# Designing an antibody Fv against a DUF3144 protein

The target is a DUF3144 domain-containing protein from Gammaproteobacteria.

Target sequence: MTAPKTDDDLYWDQVDAFLEQANNACDNADPGVVAAALLNAAARFNAFVVAHASLDKKEFADDVEGTTHFISGRFRDQLKAHMEDYRDHYAELIGTREHPEG

Starting Fv, with each chain numbered sequentially: VH: EVKLLESGPGLVAPSESLSITCTISGFSITNQHFSWIRQPPGKGLEWLGVIYAGGSTRFNSLFKSRLSITRDNSKSQVFLEMDSLQTDDTAMYYCAKTTPYRGIDYWGQGTSVTVSS VL: EIVMTQSPKFMSTSIGDRVNITCKATQNIKDYVTWYQQKPGQSPQALIFLAKFQSTGVPARFTGSGSGTDFTLTINNVKSEDLADYFCLQFYQSPLTFGSGTKLEIK

Predicted complex (target, then binder):
């Protein structure tokens, strides 16, 4: 049995893969549209994961409010952390208008 | 009709190993995660670890050198192995279904393990 | 690890009363708390998850509140079948940790 990657490594590999796909999509679409599509796709897939992990329809139906609360709360925290990272490292991540080039 | 049933040895000698089997019925375990929890007599509950649907595990660091958790989806079973038992490992041992939004949401019946010479 | 300090340890109450049981966490755990009931001779059963959402089949008289570090389970209109141990769980971070429990007795 080999142990090449941890669960954390696999998670961040997937995050990076989705970001790469989003960046590539921006070659042919407005970044705002790409961001909206990602958000919708994430919502749809998380709903699938919750439904698939539920014991039956009744449990899933009863849990809609709680699981929606849980997933949206996690997203809000992640978004805030990334927004603060951009705030704190703006010049590094976006750059400054020091030397315009073609 | 969902049921988690733990089956273990009951009595274990000090320094020996413990093996407990959790048999699940009433649902498929393929996409489910399971924790092991124990409760020593007169004391609080202790989370031992979790096995995820994909087979990866996470252990409470207090126990992780002595623990192994495995699963067999075709038999609908989850297994706890613990080495080097001492008398303070005497407890009721539970398996339980685990989810990200409830923590531990469905508990087995538990099996009593006594460590004594 | 996150310690969950639960109080009271024991409570004796009468049918129809309102009971509050508290858990305090040693750090902010948002609302990642589940409350359990364990009747004598039985396995624990979930009552409230994410601090305030009722598990399937749980009577409306069981409610939960709190976020951050302070959490409360409330039992309104206590009934004789509520004789049990009650405890909280934090699942914000590993290792998962439990409150020490509250034994509820009915007079």
């Amino acid at each position: 049995m080999t142990a090449p990657k941890t669960d954390d490594d696999l998670y961040w590999d997937q995050v990076d893969a989705f970001l790469e796909q989003a960046n590539n999509a921006c070659d042919n679409a407005d970044p705002g549209v790409v961001a909206a599509a990602l958000l919708n796709a994430a919502a749809r897939f998380n709903a699938f994961v919750v439904a698939h992990a539920s014991l039956d329809k009744k449990e899933f139906a009863d849990d809609v409010e709680g699981t929606t609360h849980f997933i949206s709360g996690r997203f809000r925290d992640q978004l805030k952390a990334h927004m603060e990272d951009y705030r704190d490292h703006y010049a590094e991540l976006i750059g400054t208008r020091e030397h315009p080039e073609g | 009709e969902v049921k988690l049933l733990e089956s273990g040895p009951g009595l274990v000698a000090p320094s020996e190993s413990l093996s407990i089997t959790c048999t699940i019925s009433g649902f498929s375990i393929t996409n489910q995660h399971f924790s092991w929890i124990r409760q020593p007599p007169g004391k609080g509950l202790e989370w031992l670890g979790v096995i995820y649907a994909g087979g990866s595990t996470r252990f409470n660091s207090l126990f992780k050198s002595r623990l192994s958790i495995t699963r067999d989806n075709s038999k609908s079973q989850v297994f706890l192995e613990m080495d080097s038992l001492q008398t303070d490992d005497t407890a009721m041992y539970y398996c339980a279904k685990t989810t990200p939004y409830r923590g531990i949401d469905y508990w087995g019946q538990g099996t009593s393990v006594t460590v004594s010479s | 690890e996150i310690v969950m300090t639960q109080s009271p340890k024991f409570m004796s109450t009468s049918i129809g009363d309102r009971v509050n049981i508290t858990c305090k966490a040693t750090q902010n755990i948002k609302d990642y708390v589940t409350w359990y009931q364990q009747k004598p001779g039985q396995s624990p059963q979930a009552l409230i998850f994410l601090a305030k959402f009722q598990s399937t089949g749980v009577p409306a008289r069981f409610t939960g509140s709190g976020s951050g570090t302070d959490f409360t389970l409330t039992i309104n209109n206590v009934k004789s079948e509520d004789l049990a141990d009650y405890f909280c769980l934090q699942f914000y971070q590993s290792p998962l940790t439990f409150g020490s429990g509250t034994k509820l007795e009915i007079k």

Every structure and outcome here is a computational prediction, untested by experiment.

## Step 1: VH position 27

What does VH p.Phe27Ile do to predicted affinity? It raises it, and the mutation is kept.

Both side chains pack against target Leu55 from CDR-H1. Nearby, VH Gln32 moves its hydrogen bond from the target backbone at Ala53 to His52, and VH Lys97 picks up Ala53. VL Phe49 also gains contact with target Asp63. The smaller side chain may let the interface settle more snugly.

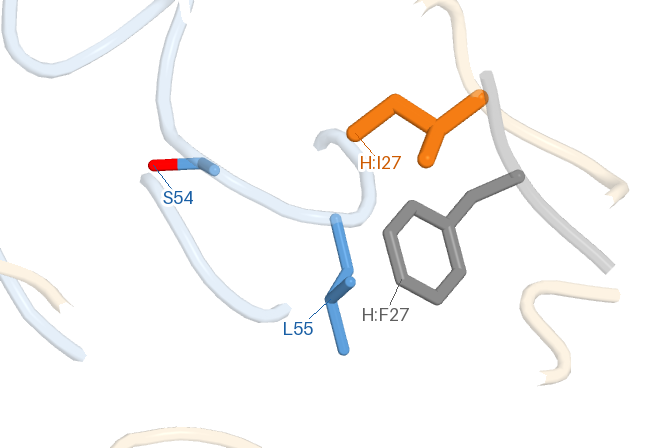
VH p.Phe27Ile beside target Ser54 and Leu55, with the old side chain gray, the new one orange and target residues blue. The close-ups each come from a single predicted structure, whose polar contacts are dashed; the text counts only contacts that most of the models share.

## Step 2: VL positions 49 and 53

Do VL p.Phe49Tyr and p.Phe53Tyr make a better or a worse binder? A better one, the model predicts, and both are carried forward.

Framework residue 49 still lies against target Asp63 and Gly66, and now hydrogen-bonds to Asp63. CDR-L2 residue 53 still covers target Glu65, Gly66 and His69. The new bond plausibly helps, though neither mutation is tried alone.

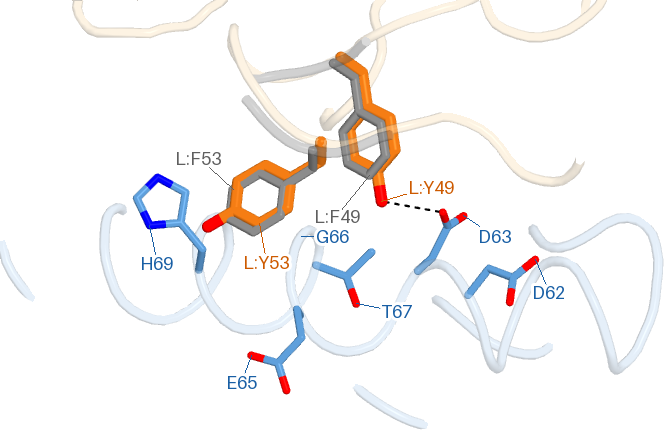
VL p.Phe49Tyr and p.Phe53Tyr with target Asp63, Glu65, Gly66 and His69.

## Step 3: VH position 102

True or false: VH p.Arg102Ile would outperform the best design so far? False; it is predicted to underperform, so arginine stays.

This CDR-H3 arginine forms salt bridges with target Glu59 and Asp63, whereas isoleucine makes no lasting contact. The backbone bonds gained in step 1 also revert. This acidic patch appears to need a positive partner.

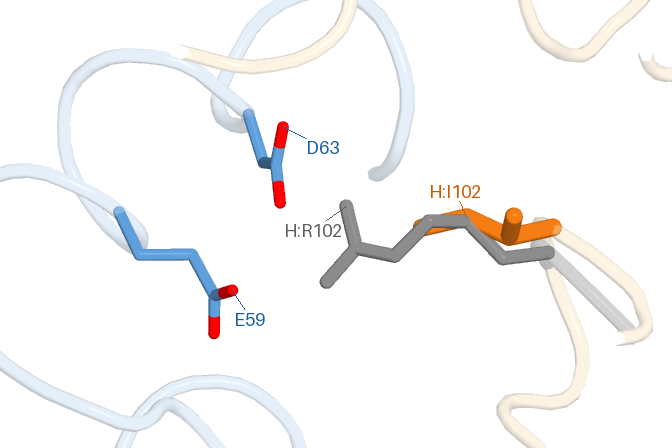
VH p.Arg102Ile near target Glu59 and Asp63.

## Step 4: VH position 97 and VL position 31

What happens to predicted affinity with VH p.Lys97Tyr and VL p.Asp31Ser? It falls sharply, and both are dropped.

VH Lys97 bonds to the backbone of target Ala53 and packs on Leu55, while VL Asp31 hydrogen-bonds to target His69. The variant cannot be placed confidently on the target. Losing either polar anchor might be responsible.

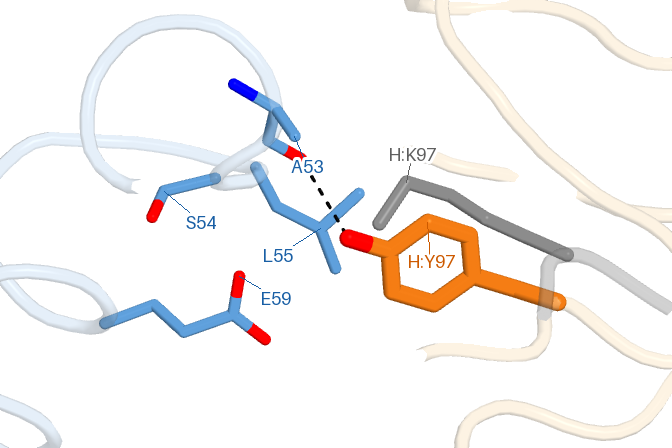
VH p.Lys97Tyr with target Ala53, Ser54, Leu55 and Glu59.

## Step 5: VL positions 31 and 91

Is the binder better or worse with VL p.Asp31Thr and p.Phe91Gln? Much worse in the prediction, so neither stays.

No reliable pose emerges. The carboxylate that bonds to target His69 is removed again, hinting that it matters. But VL Phe91, despite having no regular target contact, could be supporting the binder's loops.

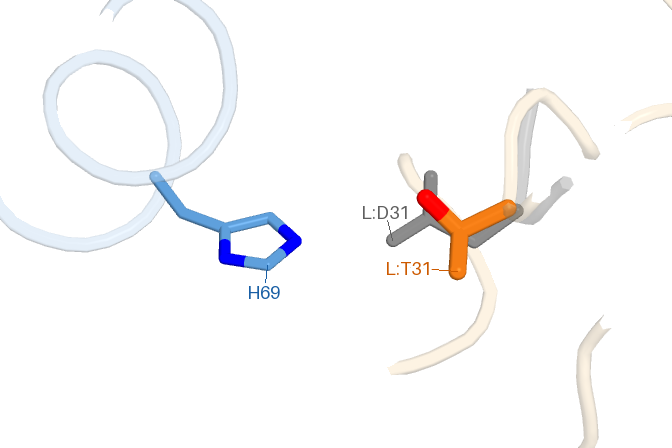
VL p.Asp31Thr beside target His69.

## Step 6: VH position 100 and VL position 56

Would VH p.Pro100Trp with VL p.Thr56Leu beat the best design so far? No; the pair is predicted to fall far behind and is discarded.

VH Pro100 rests on target Phe70. VL Thr56 touches target Glu59 and Asp62, hydrogen-bonding to the latter. The variant's placement is uncertain, but tryptophan may be too bulky, and leucine cannot supply that bond.

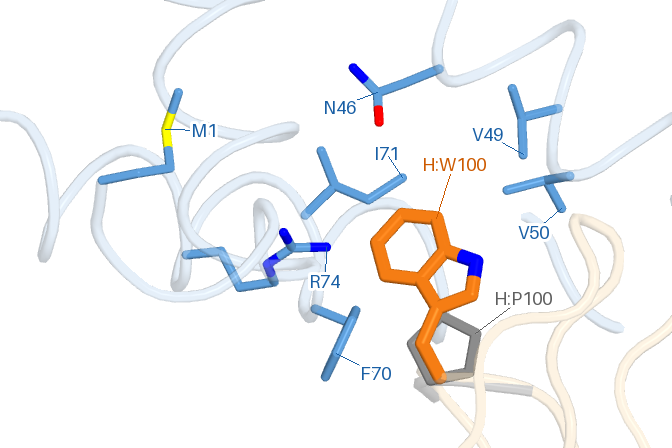
VH p.Pro100Trp among target residues including Val50, Phe70, Ile71 and Arg74.

## Step 7: VH position 52

How does VH p.Tyr52Met affect predicted affinity? It leaves it about unchanged, and tyrosine is retained.

Neither residue holds a steady target contact from this CDR-H2 position, which probably explains the tolerance.

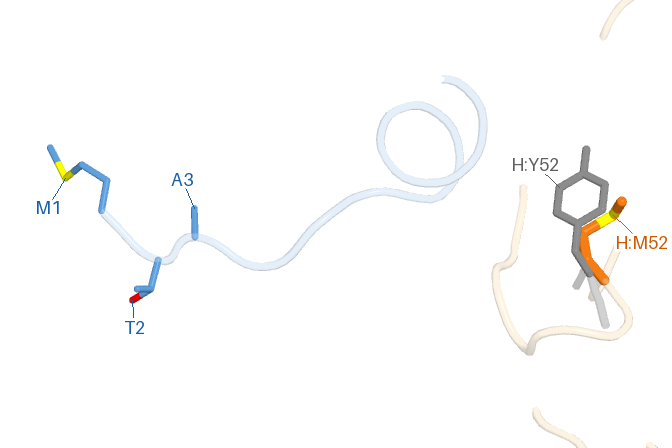
VH p.Tyr52Met with target Met1, Thr2 and Ala3.

## Step 8: VL position 49

Does VL p.Tyr49His give a better or a worse binder? A worse one by prediction, so tyrosine remains.

Histidine only grazes target Asp63, giving up the hydrogen bond and the packing on Gly66. VL Leu50 now meets Gly66, and VL Thr56 shifts its packing from target Glu59 and Asp62 to Lys58. The smaller ring seems too short to do tyrosine's job.

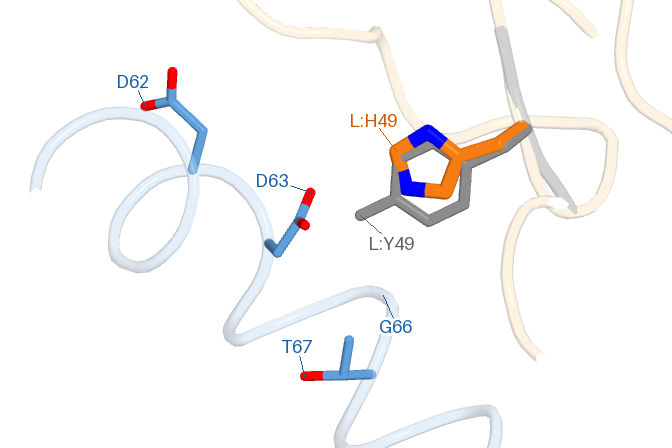
VL p.Tyr49His with target Asp62, Asp63, Gly66 and Thr67.

## Step 9: VH positions 27 and 101

True or false: VH p.Ile27Trp with p.Tyr101Ile would bind more tightly than the best design so far? False; predicted binding is far weaker, and both are rejected.

Tryptophan packs on target Leu55, which isoleucine does not hold steadily in this comparison. VH Tyr101 spans target Val50, Thr67 and Phe70; its replacement keeps only Phe70 and adds Asp63. The pose shifts, and VH Lys97 trades its bond to target Ala53 for a salt bridge with Glu59. VL Tyr49 loses its bond to target Asp63. Added bulk at 27 or lost reach at 101 could be the cause.

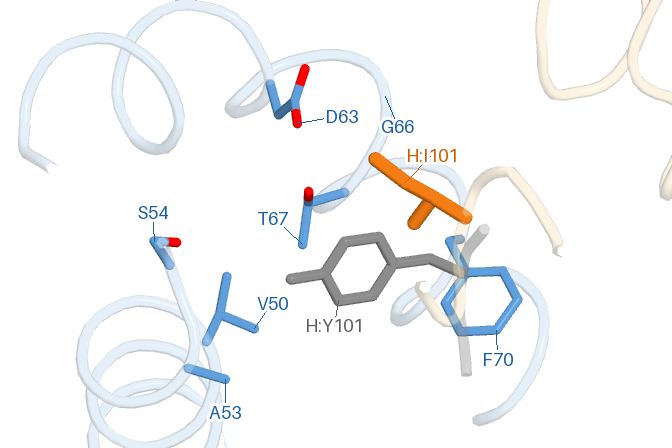
VH p.Tyr101Ile with target Val50, Asp63, Thr67 and Phe70.

## Step 10: VH positions 58 and 101

What do VH p.Arg58Asn and p.Tyr101Val do to predicted affinity? They lower it greatly and are not kept.

The model finds no convincing arrangement for this complex. VH Arg58 has no consistent target contact, so suspicion falls on removing the ring that covers target Val50, Thr67 and Phe70. That fits step 9, although neither step isolates position 101.

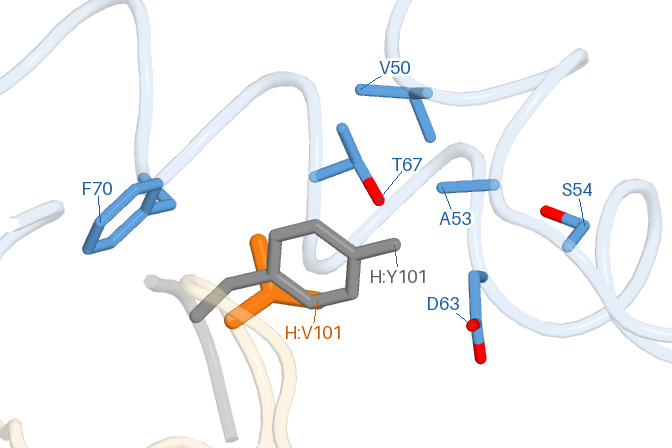
VH p.Tyr101Val with target Val50, Thr67 and Phe70.

## Step 11: VL positions 32 and 50

Better or worse with VL p.Tyr32Ile and p.Leu50Arg? Far worse, according to the model, and both are set aside.

Both original residues pack against target Phe70, and the variant has no dependable pose. Removing a ring and adding a charge may together spoil this hydrophobic cluster.

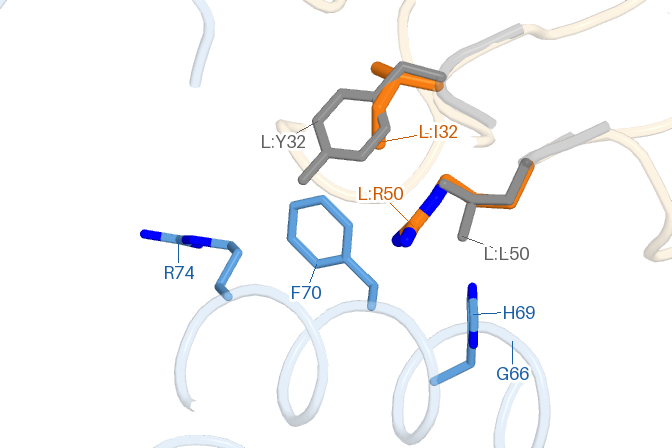
VL p.Tyr32Ile and p.Leu50Arg, laid onto the earlier design's pose, with target Gly66, His69, Phe70 and Arg74.

## Step 12: VH positions 31 and 102

Would VH p.Asn31Phe with p.Arg102Lys outperform the best design so far? Yes, it is predicted to, and both mutations are adopted.

VH Asn31 has no stable contact by this stage, whereas phenylalanine packs against target His52. Lysine preserves the salt bridges to target Glu59 and Asp63 that isoleucine lost. The new ring contact is a plausible source of the gain, but the two effects cannot be separated.

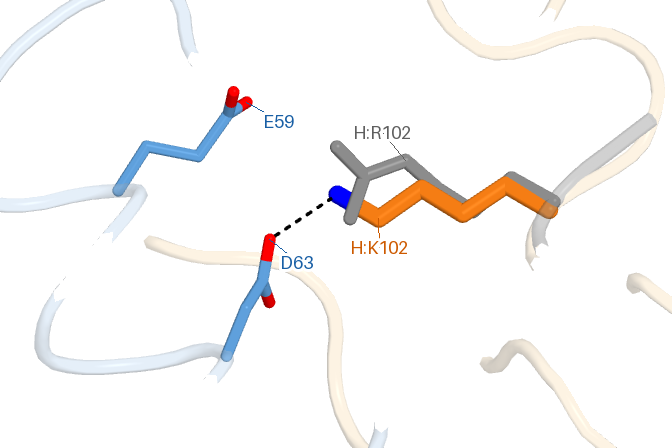
VH p.Arg102Lys with target Glu59 and Asp63.

## Step 13: VL positions 55 and 96

How does predicted affinity respond to VL p.Ser55Ala and p.Leu96Asn? It stays about level, and neither is taken up.

Neither position engages the target steadily before or after, so there is probably little to gain or lose.

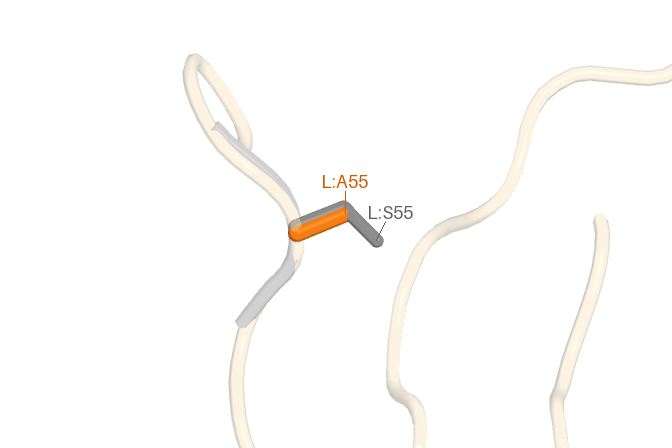
VL p.Ser55Ala, with no target residue close enough to draw.

## Step 14: VH positions 100 and 105

Do VH p.Pro100Glu and p.Asp105Asn make the binder better or worse? Neither; predicted binding is comparable, and the best design so far stands.

Glutamate keeps the packing on target Phe70 and adds a salt bridge to Arg74. Asparagine removes a negative charge near target Glu59, which it only brushes. Both look helpful, so the contacts do not explain the tie.

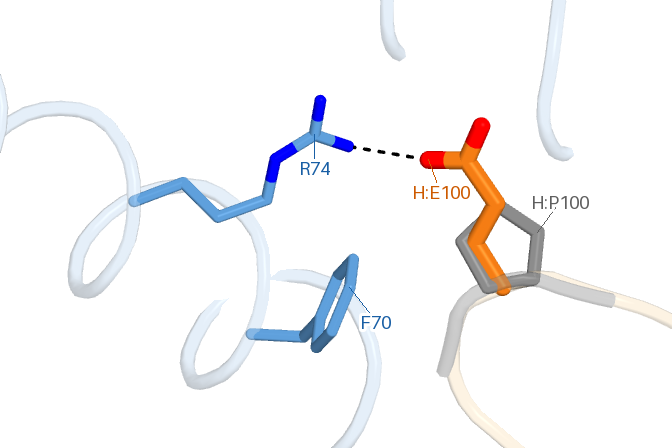
VH p.Pro100Glu with target Phe70 and Arg74.

## Step 15: VL position 49

True or false: VL p.Tyr49Arg would surpass the best design so far? False; it is predicted to do far worse, and tyrosine stays.

Arginine forms a salt bridge with target Asp63 and bonds to the backbone of Asp62, but leaves Gly66. VL Thr56 also shifts from target Glu59 toward Lys58. The contacts hardly explain so large a drop. Still, phenylalanine and tyrosine both cover Gly66, while histidine and arginine do not, suggesting that a broad ring matters more here than charge.

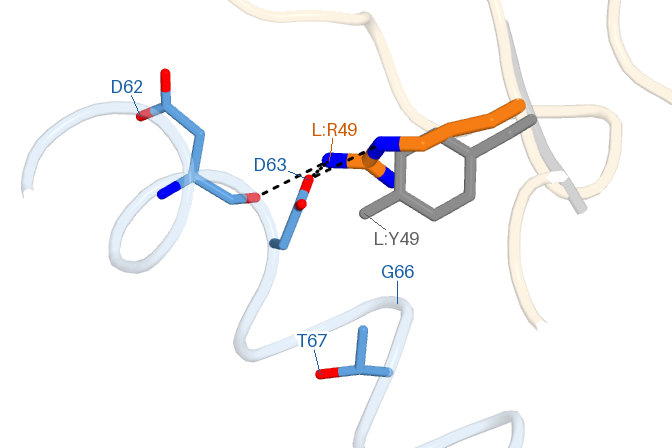
VL p.Tyr49Arg with target Asp62, Asp63, Gly66 and Thr67.

## What this target wants

The overall best design comes from step 12. It carries VH p.Phe27Ile, p.Asn31Phe and p.Arg102Lys, with VL p.Phe49Tyr and p.Phe53Tyr. It is predicted to bind far better than the starting Fv, through a confidently modelled interface.

Final sequence: VH: EVKLLESGPGLVAPSESLSITCTISGISITFQHFSWIRQPPGKGLEWLGVIYAGGSTRFNSLFKSRLSITRDNSKSQVFLEMDSLQTDDTAMYYCAKTTPYKGIDYWGQGTSVTVSS VL: EIVMTQSPKFMSTSIGDRVNITCKATQNIKDYVTWYQQKPGQSPQALIYLAKYQSTGVPARFTGSGSGTDFTLTINNVKSEDLADYFCLQFYQSPLTFGSGTKLEIK

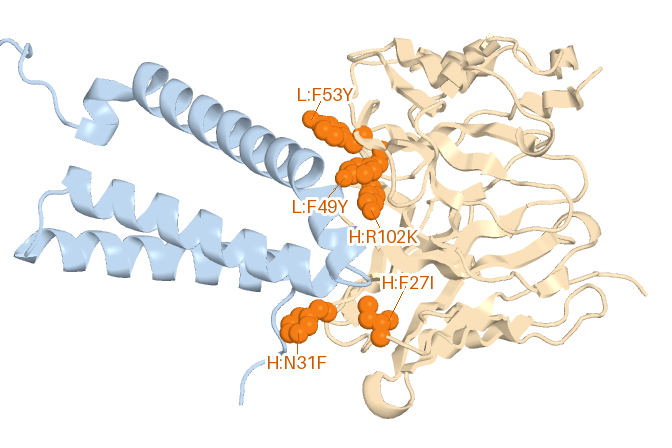
The final complex, with the target pale blue, the binder pale orange and side chains that differ from the start as orange spheres.

The predictions favor hydrophobic packing around target Phe70, supplied by VH Pro100 and Tyr101 and VL Tyr32 and Leu50. They favor a positive charge at VH 102, facing target Glu59 and Asp63. At VL 49 they favor tyrosine, which both covers target Gly66 and bonds to Asp63, with VL Tyr53 alongside.

Near target Leu55, they favor isoleucine over phenylalanine at VH 27, and the best design sets VH Phe31 against target His52. VH Lys97, VL Asp31 and VL Thr56 seem worth keeping as polar anchors, though each was changed only in a pair.

The predictions argue against losing the charge at VH 102 or putting histidine or arginine at VL 49. Less certainly, they discourage small branched residues at VH 101 and tryptophan at VH 27 or 100. An extra salt bridge does not guarantee better predicted binding, especially when it replaces a well-placed ring.